# Fitting a nanobody to an archaeal winged helix domain

How do you cover a greasy protein surface when charged and polar groups crowd its edges? Nonpolar side chains gain from escaping water, while polar ones pay for burial unless they find a partner. We meet this problem on an archaeal ArnR1-like winged helix-turn-helix domain-containing protein. All the structures and changes in binding here are computed, and none is measured.

Here is the target: METRRSKLEIYLEVLKIVKGGTDKPTRIMYQANISWQPLMKILSSMVSQELIEEIDMTSGGRRRDKRTSRIYVITMKGEQVIRYFKGVKDFELKDVNIPL

And here is the starting nanobody: QVQLQESGGGSVQAGGSLTLSCAASGYTSSIILMGWFRQAPGKENEGVAAIFLIFDIITYADSVKGRFTISRDNAKDTVYLRMNSLKPEDTAIYYCASVSVSRYRRDPRHYWGQGTQVTVSS

The predicted pose of the binder on its target:
Amino acid sequence: METRRSKLEIYLEVLKIVKGGTDKPTRIMYQANISWQPLMKILSSMVSQELIEEIDMTSGGRRRDKRTSRIYVITMKGEQVIRYFKGVKDFELKDVNIPL
Amino acid sequence: QVQLQESGGGSVQAGGSLTLSCAASGYTSSIILMGWFRQAPGKENEGVAAIFLIFDIITYADSVKGRFTISRDNAKDTVYLRMNSLKPEDTAIYYCASVSVSRYRRDPRHYWGQGTQVTVSS
């Protein structure tokens, strides 16, 4: 049986990887098993929505690879998104827990 | 805090179309999810459609798939429900609902609008 990750699963996996302390985008790419362009789009969206922060580590003497000069760390908002969707694989109406 | 206001309800004949709007105001940057629920007389509340705004992930109830479309306008903090091929069984009060999270709060908050009546006559 072939298992493909849903869009929600991929986004939550990236958030969880960042929460776990993997902060370099090349390492996030490998752990999440997605290509560079989709990953950079996801990270940019997450930064703009305050789920993660981008920190520029360009300091000190030697020039660094442009891919290693930025790291990503999770925010409290990002952690709350992970918690809200804990265990969800596909987004369905039964997964929406809004009490009346 | 967040306030939700529905509009666009009304009466229409079977086969007709209506578009509902839900405008969010207040601390709207905290909203991660918006959706539509409905309650017909004598029936339990039923989820109709929802969108996870952060990632534009959309889901529908089986009873409305192919007929209803949920969408959003980021510039207006507004979510729409376009309802086509309406049937008498779609008659209900339609409620907009949202979920908010933020950097400063550990628990999600839930908000509901006051509801808008949709009546589909045969």

Numbering runs sequentially along each chain, without an antibody scheme. We compare each mutant with the template, meaning the best design so far. Swapped residues are always the binder's, and the residues they touch are the target's.

## I57V, S102Q, R106P and H110R

In CDR2, I57 rests on K7, L8 and F91. In CDR3, S102 grazes the target, R106 makes a backbone hydrogen bond with Q80 near the like-charged R83, and H110 touches N97, I98 and P99.

This variant shows essentially unchanged predicted binding, so we keep the template. V57 retains only F91 and R110 only I98, while Q102 takes over the backbone bond with Q80. Gains and losses may cancel.

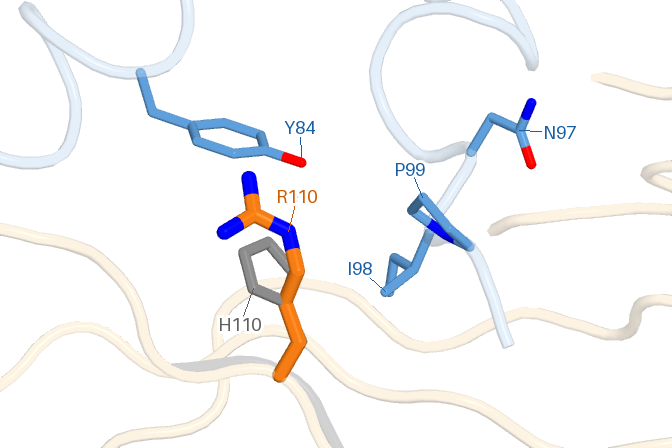
H110R near the target's N97, I98 and P99, with the old side chain gray, the new one orange and target residues blue. These views use one predicted model apiece and draw its polar contacts as dashes; a bond that most other predictions lack is treated as absent in the text.

## L33P, T59V, A97V and S98T

L33, in CDR1, lies against F91 and V96. T59 hydrogen-bonds to the F91 backbone and touches E92 and L93. A97 meets I98, which S98 only brushes.

Predicted affinity worsens, and the template stays. The binder shifts, P33 lands on Y84, and the other three lose steady contact. Valine lacks threonine's hydroxyl and proline constrains the backbone, so either could contribute.

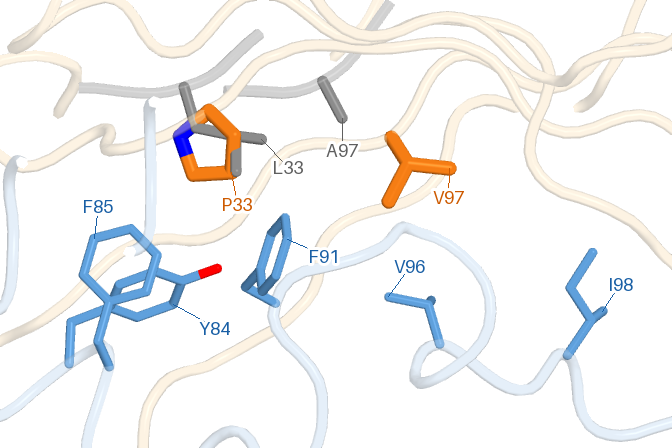
L33P and A97V with the target's Y84, F91, V96 and I98.

## F55L

Now a single swap in CDR2. F55 sits against Y11, M46 and L51, with a backbone hydrogen bond to K7.

Once leucine is introduced, the modelled interaction strengthens greatly, and this becomes our template. L55 settles against K7, L8 and Y11. The binder's I54 also reaches Y11, and its R103 reaches E50. A smaller, branched side chain probably lets the loop seat better against the helix.

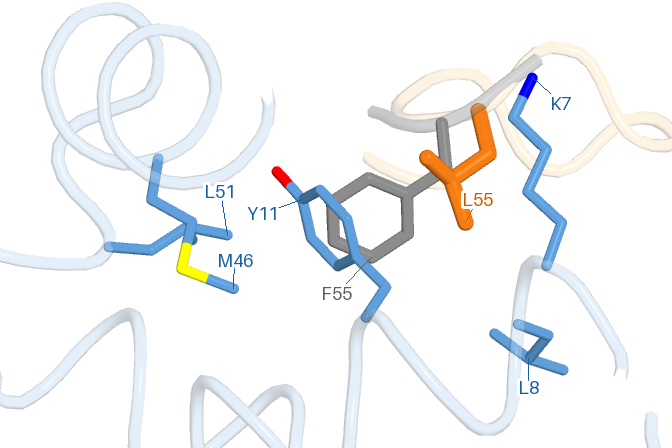
F55L among the target's K7, L8, Y11, M46 and L51.

## V99N

V99, in CDR3, nestles against Y84 and I98.

Given asparagine here, the model expects diminished binding, so valine stays. Yet N99 keeps both neighbors and adds hydrogen bonds to Y84 and the N97 backbone. Those bonds probably fail to repay the cost of pulling an amide out of water.

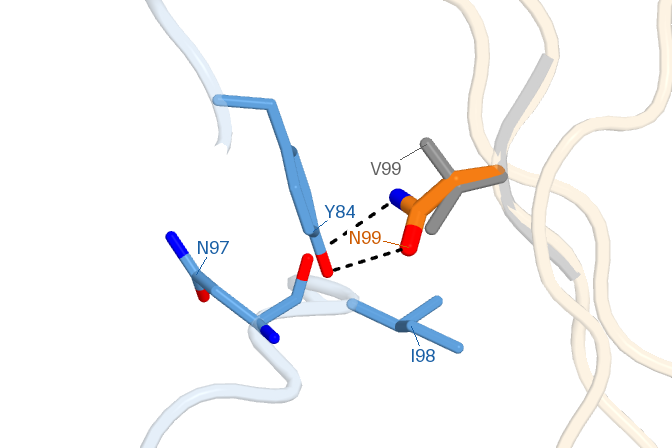
V99N beside the target's Y84, N97 and I98.

## S29F, F52L, R103H and P108K

S29 has a backbone hydrogen bond with K77, and F52 covers L8, F85 and F91. R103 forms a salt bridge with E53, while P108 skims Q80 and Y84.

The predicted outcome against the template is a wash, and we carry nothing forward. F29 finds Q49 and E50, L52 keeps F85 and F91, H103 trades the salt bridge for a hydrogen bond to E50, and K108 has no steady partner. Leucine at 52 seems tolerable, at least in this company.

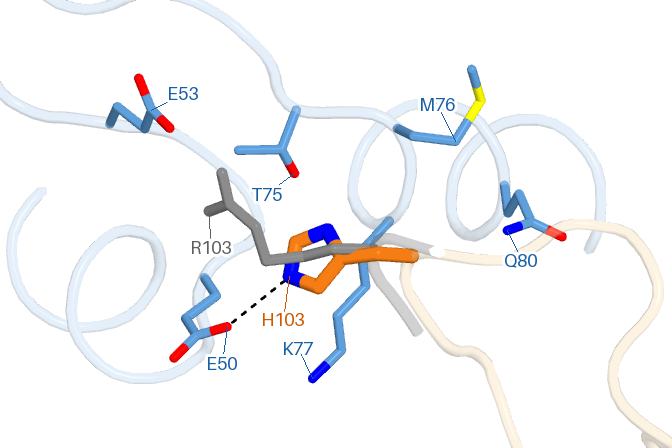
R103H near the target's E50, E53, T75 and K77.

## I57L and P108V

I57 now touches L8 and F91, and P108 still lies lightly by Q80 and Y84.

This mutant is predicted to associate more readily and becomes the template. Both new residues keep the same partners, and the binder's S102 and R105 lose their backbone bonds with Q80. The contacts don't explain the gain.

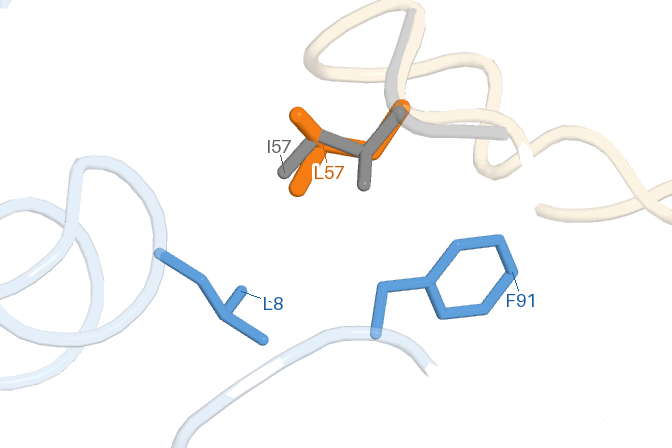
I57L against the target's L8 and F91.

## I58T and V108P

Both positions are peripheral: I58 brushes F91, and V108 brushes Q80 and Y84.

The variant shows about the same computed binding, so the template holds. The new residues remain marginal, although the binder's S102 and R105 regain their bonds with Q80. Extra hydrogen bonds, again, need not bring an advantage.

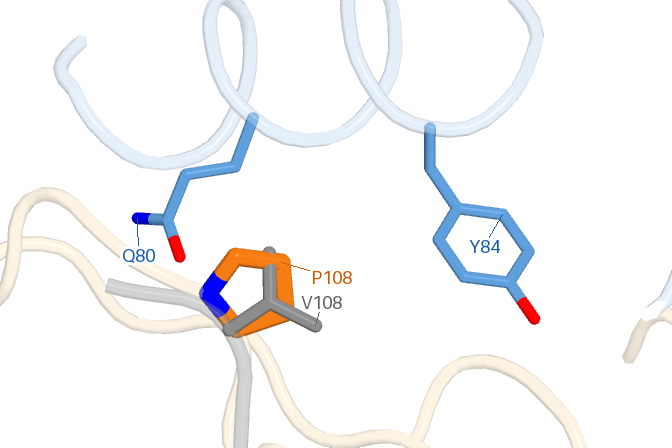
V108P near the target's Q80 and Y84.

## I54N, S102Q, R103S and R106H

I54 lies against Y11, Q49 and L51. S102 grazes M76 and K77, R103 pairs with E53, and R106 leans on M76.

Expected affinity worsens sharply, and we keep the template. N54 holds only Q49, and the other three hardly reach the target. Losing nonpolar cover and a salt bridge together could account for this, but we cannot divide the blame.

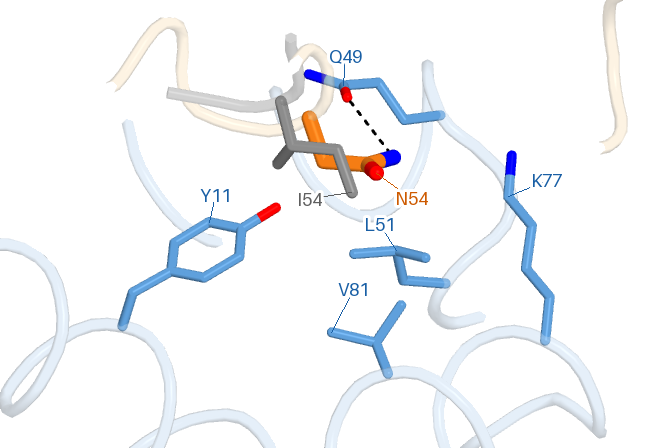
I54N with the target's Y11, Q49 and L51.

## I58T

Here the swap at 58 comes alone. The isoleucine makes only glancing contact with F91.

With threonine in place, the predicted interaction persists about as before, and the template is unchanged. T58 is just as remote, and the binder's T59 regains its bond to the F91 backbone. Position 58 appears to contribute little directly.

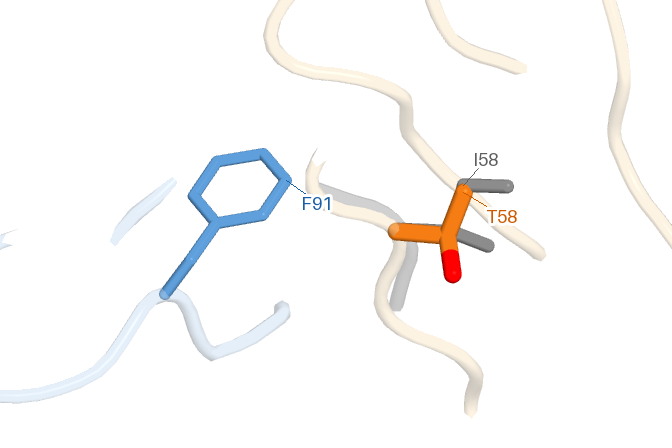
I58T beside the target's F91.

## F52W and L57E

F52 and L57 share L8 and F91, and F52 also touches F85.

Given this pair, the model expects greatly diminished binding, so neither is kept. W52 adds V81 to its partners, while E57 loses L8. A carboxylate probably suits this oily patch poorly, and tryptophan may crowd it.

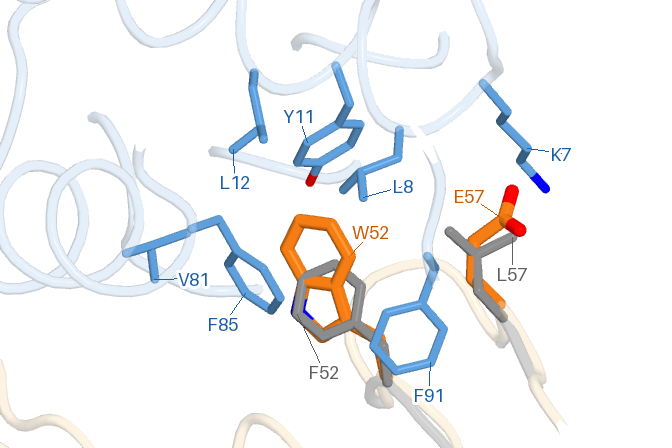
F52W and L57E around the target's L8, V81, F85 and F91.

## S29W, L57Y, T59S and V101E

S29 skims K77, and L57 covers L8 and F91. T59 runs along F91, E92 and L93, while V101 rests on K77 and Q80.

The predicted outcome is a large loss, leaving the template in place. No reliable bound arrangement emerges, so we have no new contacts to read. Added bulk or the new charge could be responsible.

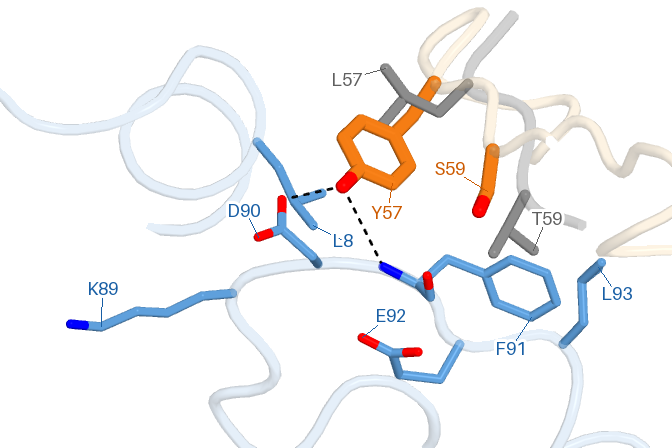
L57Y and T59S with the target's L8, F91, E92 and L93.

## L33F and A50S

L33 and A50 both sit against F91 and V96.

This mutant is expected to associate less readily, and we set it aside. F33 keeps both partners and adds I98, but S50 only grazes F91 and L93. The ring may be too large for this shared space, or the hydroxyl too polar.

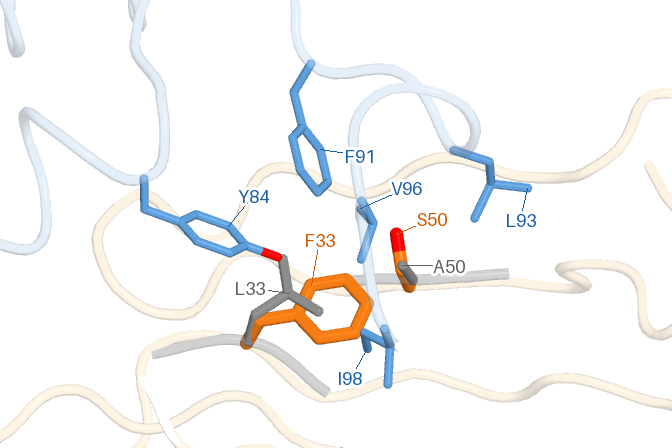
L33F and A50S near the target's F91, L93, V96 and I98.

## L33R and R103P

These swaps affect separate regions: L33 on F91 and V96, and R103 on E50 and E53.

The variant shows much poorer predicted binding, and the template stays. The binder shifts, R33 leaves its nonpolar partners to hydrogen-bond with Y84, and P103 has no salt bridge. Both losses plausibly matter, though an earlier mutant gave up that bridge without a net penalty.

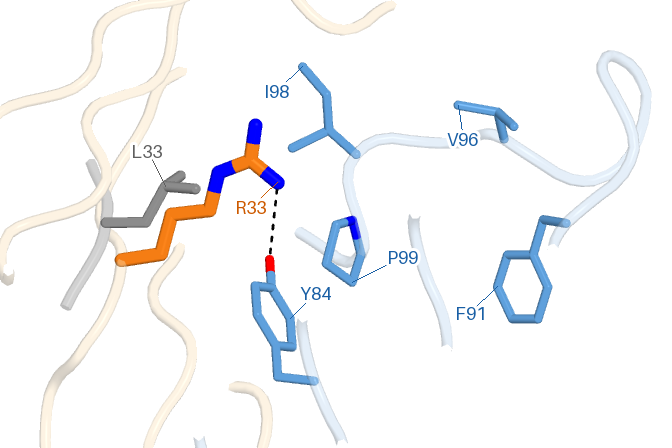
L33R among the target's Y84, F91, V96 and I98.

## R106P

R106, in CDR3, rests against M76.

With proline there, predicted affinity is maintained, and we retain the template. P106 still touches M76 and adds a backbone hydrogen bond with Q80. The arginine's charge seems dispensable.

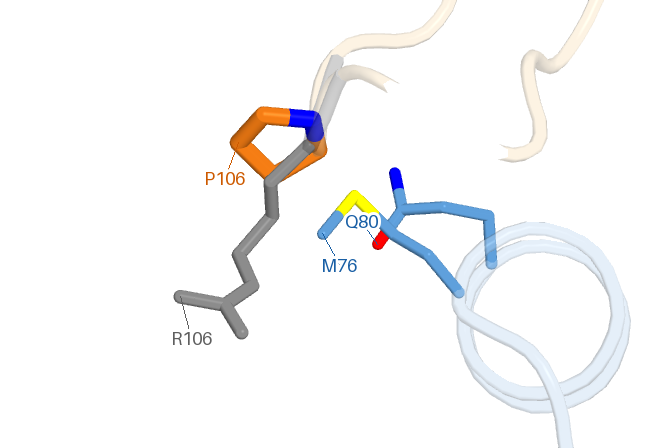
R106P beside the target's M76 and Q80.

## L33Y, F52K, L53S and A97S

L33 and F52 flank F91, L53 brushes Q49, and A97 touches I98.

Once these swaps are introduced, the modelled interaction weakens drastically, and none is carried forward. The model cannot place the binder with confidence. Every swap adds polarity, and lysine facing L8, F85 and F91 is a reasonable suspect.

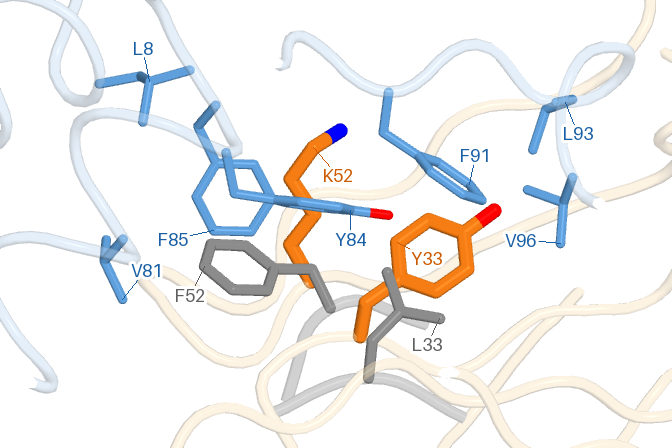
F52K and L33Y with the target's L8, F85, F91 and V96.

## V108G

V108 has only light contact with Q80 and Y84.

Given glycine, the model expects diminished binding, so valine remains. G108 just brushes Q80, and the binder's A50 loses F91. The local contacts explain little. Since valine, proline and lysine all appear in mutants that hold up, glycine may leave CDR3 too flexible.

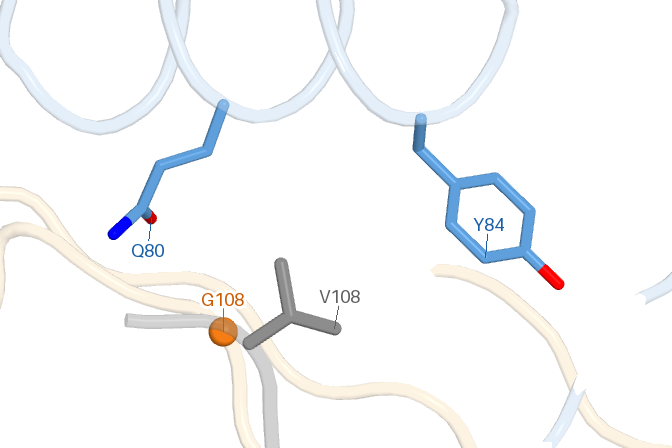
V108G near the target's Q80 and Y84.

## F52R and H110W

F52 covers L8, F85 and F91, while H110 lies on I98 and P99.

The computed outcome is a heavy loss, and the template holds. No dependable complex emerges. As with lysine, a charge at 52 would face nonpolar partners, although we cannot rule out the tryptophan as a cause.

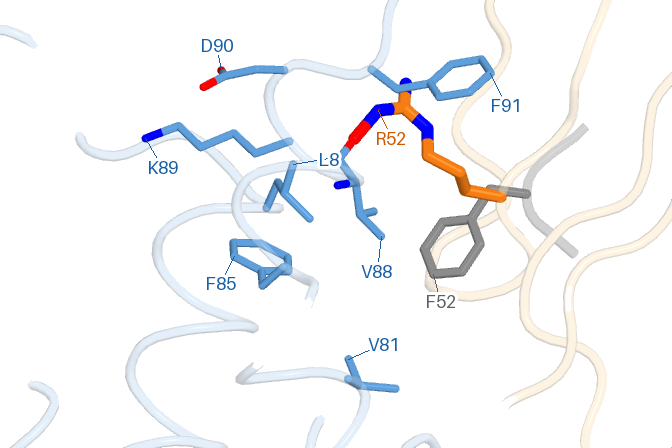
F52R with the target's L8, V81, F85 and F91.

## I51M, L57I, V108P and H110Y

I51 grazes F91, and L57 touches L8 and F91. V108 skims Q80 and Y84, and H110 rests on I98 and P99.

This mutant is predicted to associate more readily, and it becomes the template. M51 stays peripheral, I57 keeps the same partners, and P108 settles on Q80. Y110 now spans Y84, I98 and P99. That wider aromatic cover is an attractive explanation, but no mutant isolates it.

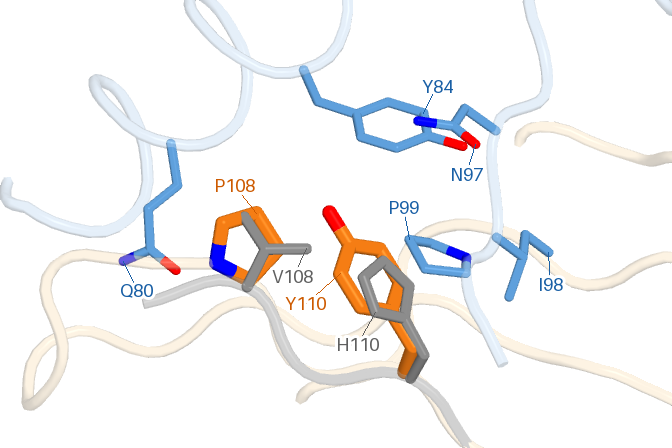
H110Y and V108P with the target's Q80, Y84, I98 and P99.

## What this target wants

That last template is the best overall, with a confidently modelled interface and predicted binding far better than at the start. Positions 57 and 108 have returned to their original residues, leaving I51M, F55L and H110Y.

Its sequence is: QVQLQESGGGSVQAGGSLTLSCAASGYTSSIILMGWFRQAPGKENEGVAAMFLILDIITYADSVKGRFTISRDNAKDTVYLRMNSLKPEDTAIYYCASVSVSRYRRDPRYYWGQGTQVTVSS

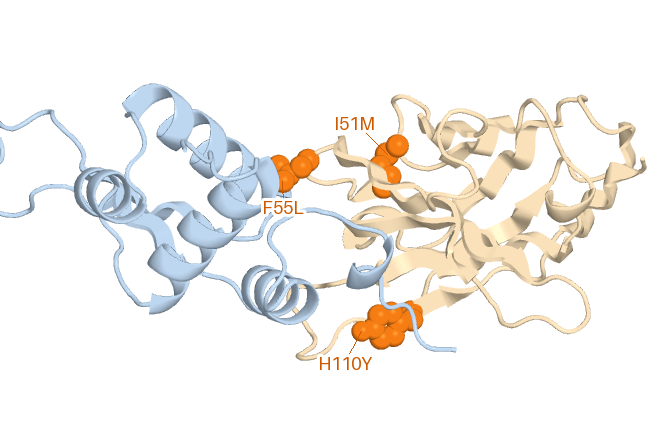
The whole final complex, with the target pale blue, the binder pale orange and the side chains that differ from the start as orange spheres.

The predictions favor nonpolar side chains of measured size over the target's L8, Y11, F85 and F91. In the binder, that means leucine rather than phenylalanine at 55, phenylalanine or perhaps leucine at 52, isoleucine at 54, and isoleucine or leucine at 57.

Around the target's F91, Y84 and C-terminal tail, they favor the binder's compact L33, A50, A97 and V99, with aromatic Y110 and W112 over I98 and its neighbors. Polar groups fit at the edges, where the binder's T59 bonds to target backbone and its R103 pairs with E53. Positions 58 and 106 appear more forgiving.

The predictions argue against asparagine at 99 and glycine at 108. Less directly, because those swaps come in groups, they argue against charge at 33, 52 or 57, and against larger rings at those positions. Above all, they favor a close nonpolar fit over extra hydrogen bonds.